Engineer: The target is a DUF2383 domain-containing protein from Bacillota.

Target sequence: MEEKYELLEHVHKDATMAVYTLKKLMTELKDKDNHIKGTLEEILHKYEKYATESKEILEKNGIHAAEENGMAKMMSAMGIKKEVNDDNSDASMASMLIQGISMGSLEMEKKRKDYHGKMSKENEKLAKNFCTFQQHAISELKKYL

Starting binder: RISAYFALMMAGYRLEDAVKDGDSDDAVDAAKELAQLMVDAGVSRDDTLNILETYLEKSKADLDDDANEAIDDVIDALKEFLA

The predicted pose of the binder on its target:
Amino acid sequence: MEEKYELLEHVHKDATMAVYTLKKLMTELKDKDNHIKGTLEEILHKYEKYATESKEILEKNGIHAAEENGMAKMMSAMGIKKEVNDDNSDASMASMLIQGISMGSLEMEKKRKDYHGKMSKENEKLAKNFCTFQQHAISELKKYL
Amino acid sequence: RISAYFALMMAGYRLEDAVKDGDSDDAVDAAKELAQLMVDAGVSRDDTLNILETYLEKSKADLDDDANEAIDDVIDALKEFLA
């Protein structure tokens, strides 16, 4: 809609959804001895950082920082609970998160190409750093497969 | 294997997008897929209908007339599908 901020709106939606998802997963794993928990916390903190940074930029420029779709949130929580009940191993948790992060990363890469040159260098850099973080997160999660 | 988390989340996104676009055919298809995934995850058919209908009815306040018509089509289809 507003091409100047479209990419940051997407960063905010993706990051806030990821924060919601990881918090729900950590709740489900609270009493379990998964080795992946430290990595999940690091990834969560990075997503929180991007959610905060993108929100601040959007609101300072009069753009409402759009919230993620409530249906997807409900389904995410339901799916995490089901997945943990079926197989709560580190490998299962990593596989599940890699699927979600990879989808988000692919969408981010497509949008970065679509909006290249249509926004400030600061906004492009934030979006690029977010994509780099997503690839790093995937690489770290793969270690638990 | 596609995780239950990914499948449910993707079906939820598809439904929301189809409703916002006013695409009743795609919205009905997405809703049936989502409902089946919820049932497969252990949600009763009655609870599945109640959850989806309650959310969709509440969302009408924020959507246009075309989206609201798509929601009505989805709810009608879900009542038949989950009966």

Analyst: Every structure here, and every gain, loss or neutral effect, is a computational estimate rather than a measurement.

Engineer: What happens with L8F in the binder's first helix and A41Y in its second?

Analyst: Predicted affinity decreases. The binder's Leu8 lies against the target's Met75 and Met78, while Phe8 keeps Met75 but trades Met78 for Gly79. Tyr41 meets the target's Lys82, as alanine does. Elsewhere, the binder's Phe6 and Val43 lose the target's Gln99 and Met78, respectively. The added bulk may disturb the fit, but neither mutation can be blamed individually.

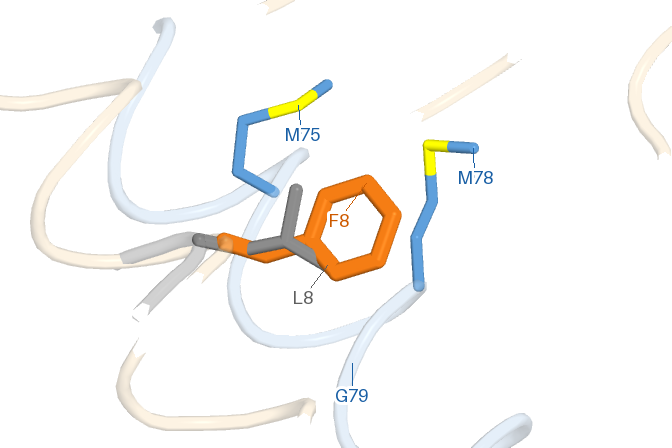
L8F is shown near Met75, Met78 and Gly79, with the old side chain gray, the new one orange and target residues blue. The close-ups each come from a single predicted structure, whose polar contacts are dashed; the description keeps to bonds found in a majority of the models.

Engineer: And L8M alone?

Analyst: Predicted binding is reduced. Methionine touches the same target residues as leucine, Met75 and Met78, so the contacts don't explain the loss. Leucine's branched, less flexible side chain may suit this hydrophobic patch better.

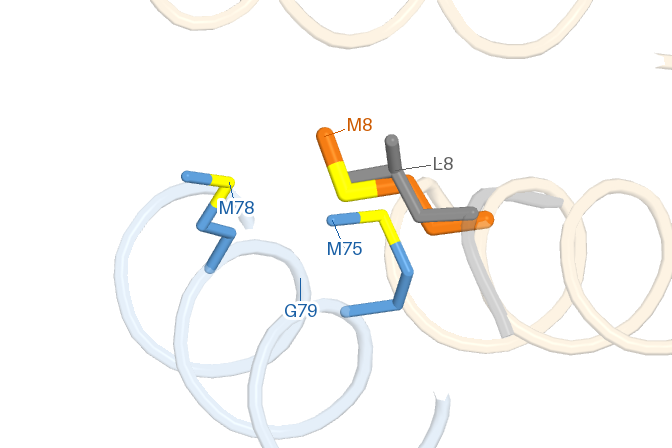
L8M is shown with the target's Met75, Met78 and Gly79.

Engineer: What about L52Y, in the third helix?

Analyst: Predicted affinity decreases sharply. The binder's Leu52 rests against the target's Met71, and with tyrosine the complex cannot be modelled reliably. A large ring with a polar hydroxyl may not fit there, though that is only an inference.

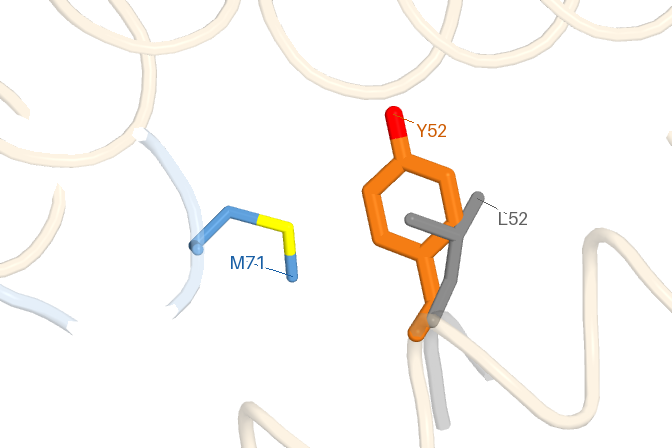
L52Y is shown with the target's Met71.

Engineer: How does F6V in the first helix fare with V43F, in the loop after the second?

Analyst: Predicted binding is improved, and this variant becomes the baseline. The binder's Phe6 spans the target's Gln99, Gly100 and Met103, whereas Val6 keeps only Gln99. Phe43 offers the target's Met78 an aromatic face, a common partner for methionine, in place of a small valine. The binder's Leu56 also gains the target's Met71, while Leu8 loses Met78. Either mutation, or both, could be responsible.

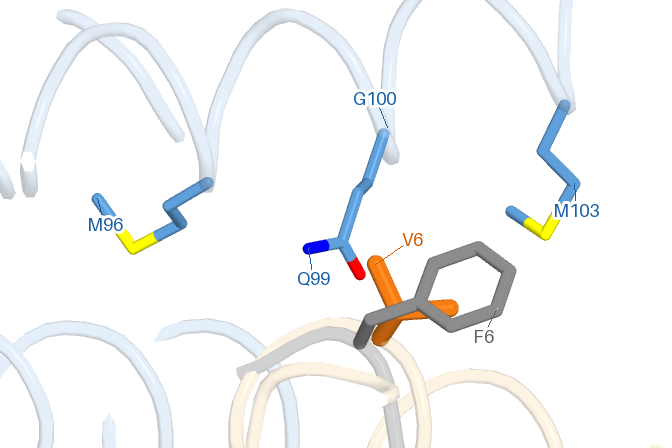
F6V is shown with the target's Met96, Gln99, Gly100 and Met103.

Engineer: What does A4S do in the first helix of that baseline?

Analyst: Predicted binding is essentially unchanged, so the baseline keeps alanine. Both residues touch the target's Lys82 and form a backbone hydrogen bond with its Glu83, which needs no particular side chain. The binder's Tyr13 loses its contact and hydrogen bond with the target's Glu68, at no evident cost.

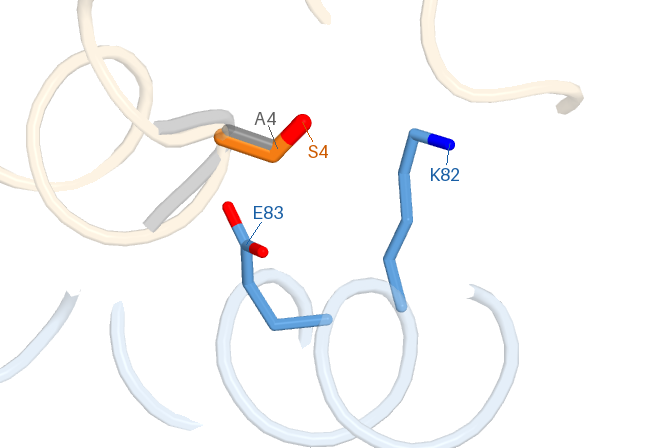
A4S is shown with the target's Lys82 and Glu83.

Engineer: How about L34Y in the second helix with L52V in the third?

Analyst: The pair is computed to be strongly unfavorable, and no trustworthy binding arrangement emerges. In the baseline, both binder leucines touch the target's Met71, and Leu34 also reaches Met75. Enlarging one and shortening the other may spoil a closely fitted hydrophobic cluster, but their effects can't be separated.

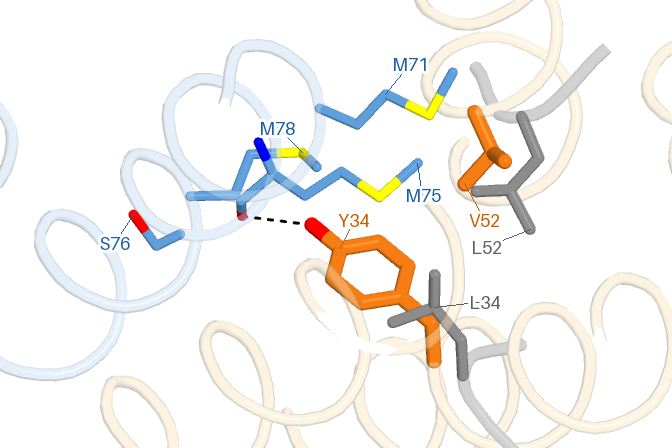
L34Y and L52V are shown with the target's Met71, Met75, Ser76 and Met78.

Engineer: And A4M together with L34V?

Analyst: Predicted affinity decreases substantially. Met4 keeps alanine's contacts with the target's Lys82 and Glu83, but the shorter Val34 holds only Met75 and lets go of Met71. The binder's Leu56 loses Met71 too, and Tyr13 loses the target's Glu68, while Tyr5 gains a backbone hydrogen bond to Glu83. Poorer packing around Met71 is a plausible cause, though Met4 may contribute.

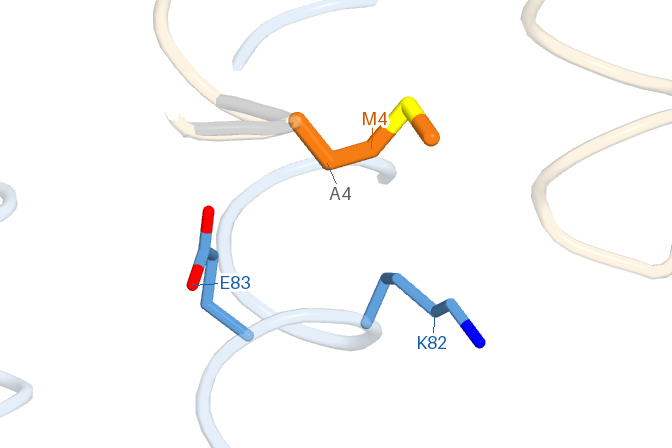
A4M is shown with the target's Lys82 and Glu83.

Engineer: What does L8M do on the current baseline?

Analyst: Predicted binding is greatly reduced. Here the binder's Leu8 contacts only the target's Met75, and methionine adds Met78. However, the binder's Glu16 now sits near the target's Glu68, bringing negative charges together, and Tyr13 loses its hydrogen bond to Glu68. The longer side chain may shift the helix unfavorably.

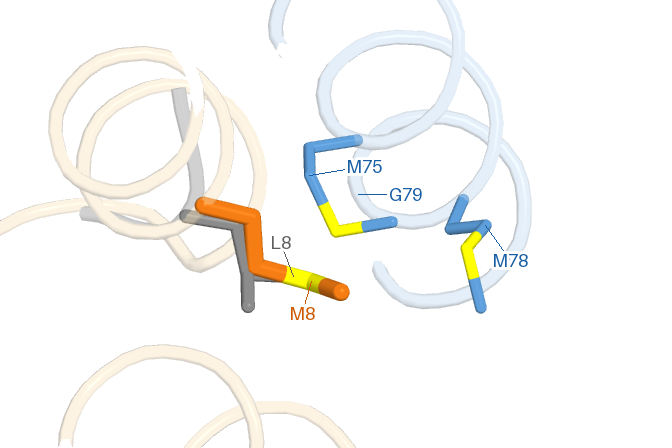
L8M is shown beside the target's Met75, Met78 and Gly79.

Engineer: What about R1N, at the binder's N-terminus?

Analyst: Predicted affinity stays about level, and the baseline stands. The binder's Arg1 has a backbone hydrogen bond with the target's Gln99, which Asn1 only grazes. The bond from the binder's Tyr13 to the target's Glu68 also disappears. Neither interaction seems essential.

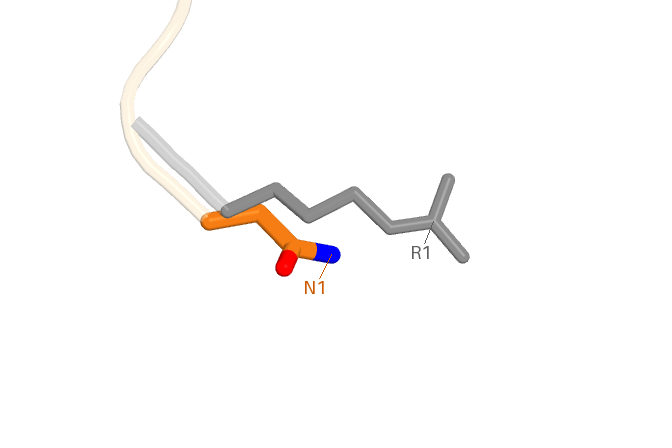
R1N is shown with no target residue close enough to be drawn.

Engineer: How do M9I and M10W fare in the first helix?

Analyst: Together they are computed to be highly unfavorable. Ile9 still touches the target's Ser76 and Trp10 its Met103, just as the methionines do, so the contacts offer no explanation. Beta-branched isoleucine and bulky tryptophan may adapt less readily than methionine, but neither is examined alone.

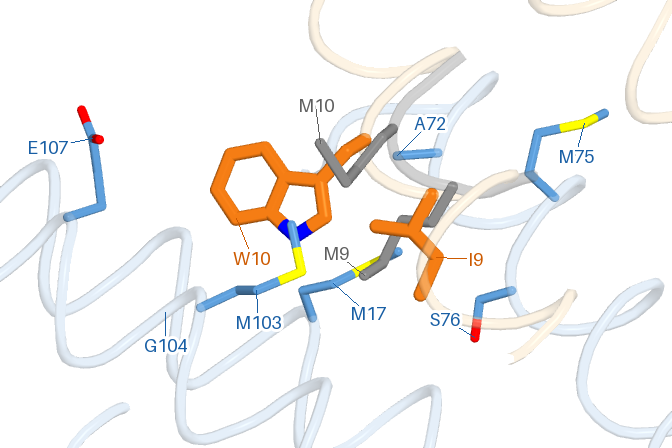
M9I and M10W are shown with target residues including Met17, Ser76 and Met103.

Engineer: And R1M with I51L, in the third helix?

Analyst: There is a large decrease in predicted affinity. Met1 gives up arginine's backbone hydrogen bond with the target's Gln99, and Leu51 only brushes the target's Met74, against which isoleucine sits closely. The binder's Leu8 gains the target's Met78, but Leu56 loses Met71 and Glu16 approaches the like-charged Glu68. Since R1N loses the same bond without penalty, the altered shape at position 51 is the likelier cause, though unconfirmed.

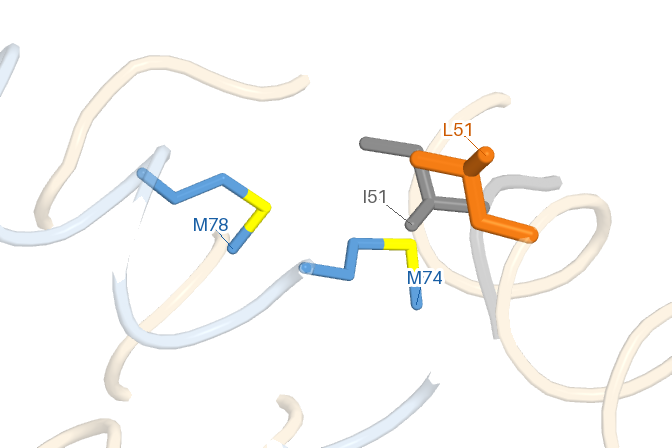
I51L is shown with the target's Met74 and Met78.

Engineer: What happens with L15K in the first helix?

Analyst: Predicted binding is severely reduced, and the binder's placement becomes uncertain. Its Leu15 has only marginal contact with the target's Met71, so little direct contact is at stake. Lysine may instead bring a charge into hydrophobic surroundings or unsettle the binder's own core.

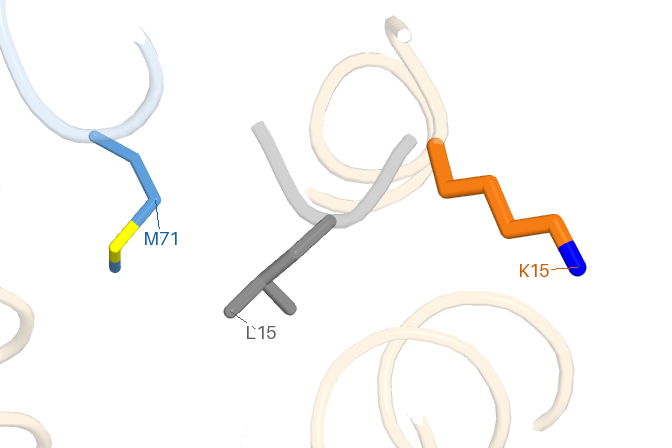
L15K is shown near the target's Met71, with the variant laid onto the earlier design's pose.

Engineer: What about L8F by itself?

Analyst: Predicted affinity decreases steeply. Phe8 extends beyond the target's Met75 to Met78 and Gly79, but the binder's Met38 loses Met75 and its Leu52 loses Met71. The ring seems to gain its own contacts at the expense of the other helices.

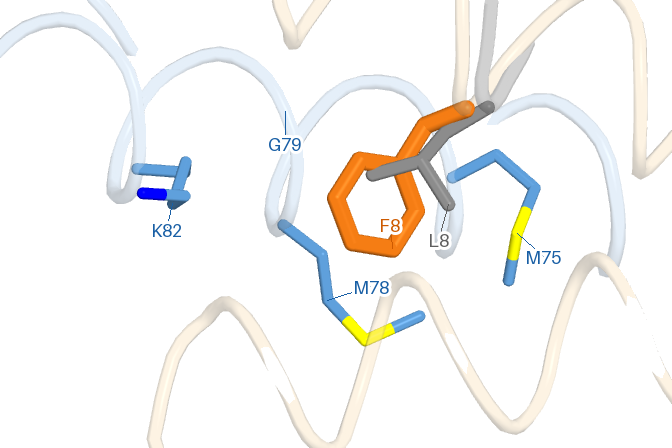
L8F is shown with the target's Met75, Met78, Gly79 and Lys82.

Engineer: How do Y5W and E16Y fare, toward opposite ends of the first helix?

Analyst: Predicted binding is much reduced. Trp5 keeps tyrosine's contacts with the target's Thr21, Ser76, Gly79, Ile80 and Met96, adding Leu97, Gly100 and a hydrogen bond to Ser76. Tyr16 touches the target's Asn69 but gives up glutamate's hydrogen bond to the Met71 backbone. The binder's Tyr55 loses its bond to that backbone too, Leu52 loses Met71, and Leu8 loses Met75. These losses may outweigh the gains, whichever mutation causes them.

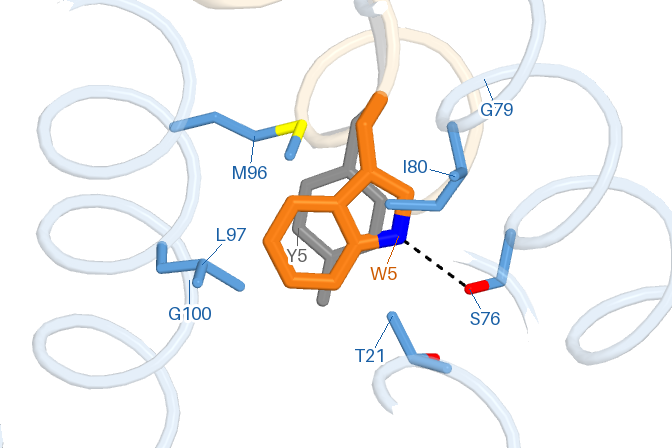
Y5W is shown with target residues including Thr21, Ser76, Ile80, Met96 and Leu97.

Engineer: And Y13A, in the same helix?

Analyst: Predicted affinity increases, making this the new baseline. The binder's Tyr13 lies against the target's Met17, Glu68 and Ala72 and hydrogen-bonds to Glu68. Alanine gives all that up, but forms a backbone hydrogen bond with the target's Asn69, and the binder's Asp17 also gains a hydrogen bond to Asn69. Removing the ring probably lets the helix settle better against this target loop.

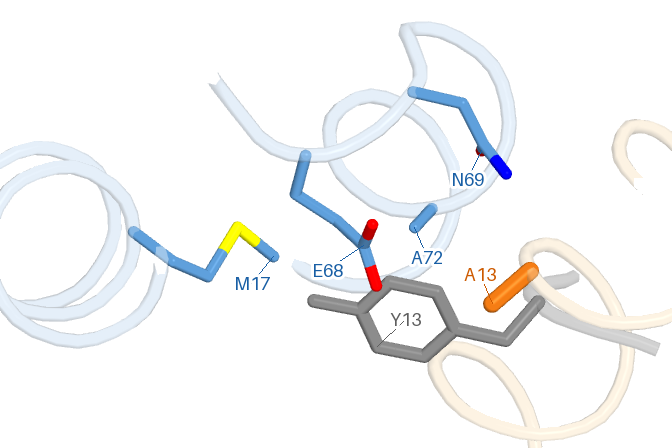
Y13A is shown with the target's Met17, Glu68, Asn69 and Ala72.

Engineer: What does L8M do with G12F, one helical turn along?

Analyst: The combination is computed to be unfavorable. The binder's Gly12 skims the target's Asn69, Met71, Ala72 and Met75, and Phe12 presses against all but Asn69. Met8 adds the target's Met78 and Gly79. Among other shifts, the binder's Ala13 loses its bond to Asn69 although Glu16 gains one, and Met9 trades the target's Met17 for Met75. The ring may crowd a close approach, but L8M is already unfavorable alone on earlier baselines.

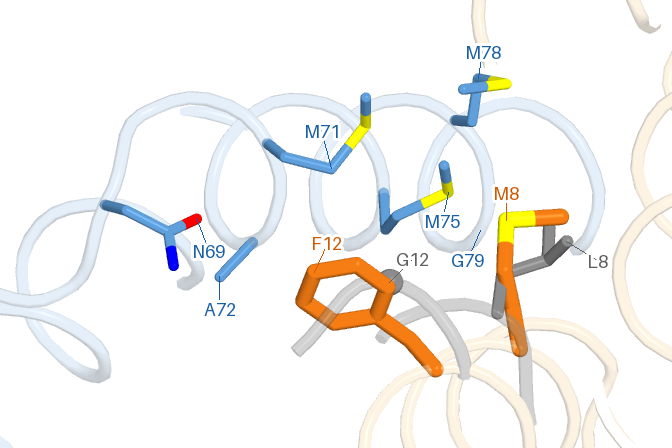
G12F and L8M are shown with the target's Asn69, Met71, Ala72, Met75, Met78 and Gly79.

Engineer: What about A4S with L8M?

Analyst: Predicted binding is reduced. Ser4 keeps the backbone hydrogen bond with the target's Glu83 and adds packing against Lys82 and Glu83. Met8 reaches the target's Met78 as well as Met75, and the binder's Tyr55 gains a hydrogen bond to the target's Gly70 backbone. These gains don't explain the result, though the earlier single mutations point toward L8M.

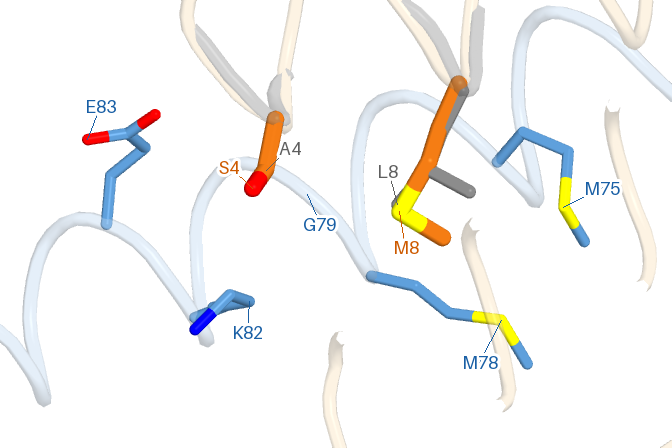
A4S and L8M are shown with the target's Met75, Met78, Gly79, Lys82 and Glu83.

Engineer: And M10Q with G12F?

Analyst: Predicted affinity decreases. Gln10 still meets the target's Met103, but is a more polar partner than methionine. Phe12 again contacts the target's Met71, Ala72 and Met75. The binder's Leu8 moves from Met75 to Met78, Met38 gains Met78, Met9 trades Met17 for Met75, and Arg1 loses a salt bridge with the target's Glu83. Crowding by Phe12 would fit both variants containing it, but neither isolates it.

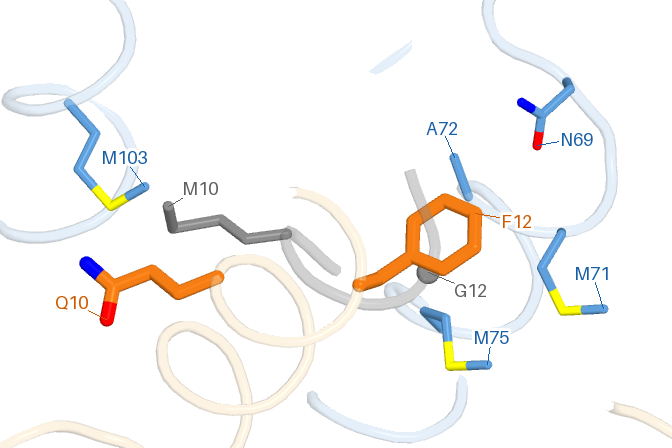
G12F and M10Q are shown with the target's Asn69, Met71, Ala72, Met75 and Met103.

Engineer: Which design comes out best overall?

Analyst: The one carrying F6V, V43F and Y13A. Its predicted binding is greatly improved over the start, and its interface is modelled with confidence.

Final binder: RISAYVALMMAGARLEDAVKDGDSDDAVDAAKELAQLMVDAGFSRDDTLNILETYLEKSKADLDDDANEAIDDVIDALKEFLA

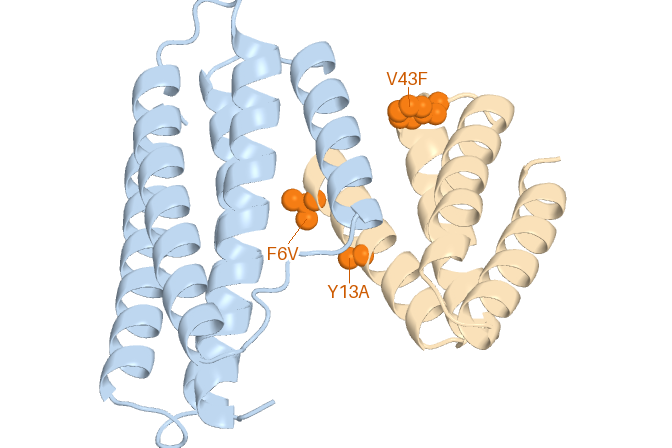
The final complex is shown with the target pale blue, the binder pale orange and the side chains that differ from the start as orange spheres.

Engineer: So what does this target want from a binder?

Analyst: The predictions favor well-fitted hydrophobic side chains against its methionine-rich surface. The binder's Leu34, Leu52, Tyr55 and Leu56 gather around the target's Met71. The binder's Leu8, Leu34 and Met38 cover Met75, Ile51 meets Met74 and Met78, and Phe43, favored together with Val6, also covers Met78. The binder's Tyr5 reaches from the target's Thr21 to Met96, while Met9 and Met10 contact its Met17 and Met103, respectively.

On the polar side, the predictions favor a small residue at binder position 13, with Ala13 and Asp17 bonding to the target's Asn69, and Glu16 and Tyr55 to its Met71 backbone. Binder position 1 tolerates asparagine, and position 4 serine.

They disfavor methionine or phenylalanine at binder position 8, lysine at 15 and tyrosine at 52. Less certainly, since the evidence comes from paired mutations, they favor keeping Gly12, Leu34 and Ile51. Extra contacts alone don't raise predicted affinity, and bulk that loosens the packing around the target's Met71 and Met75 appears especially costly.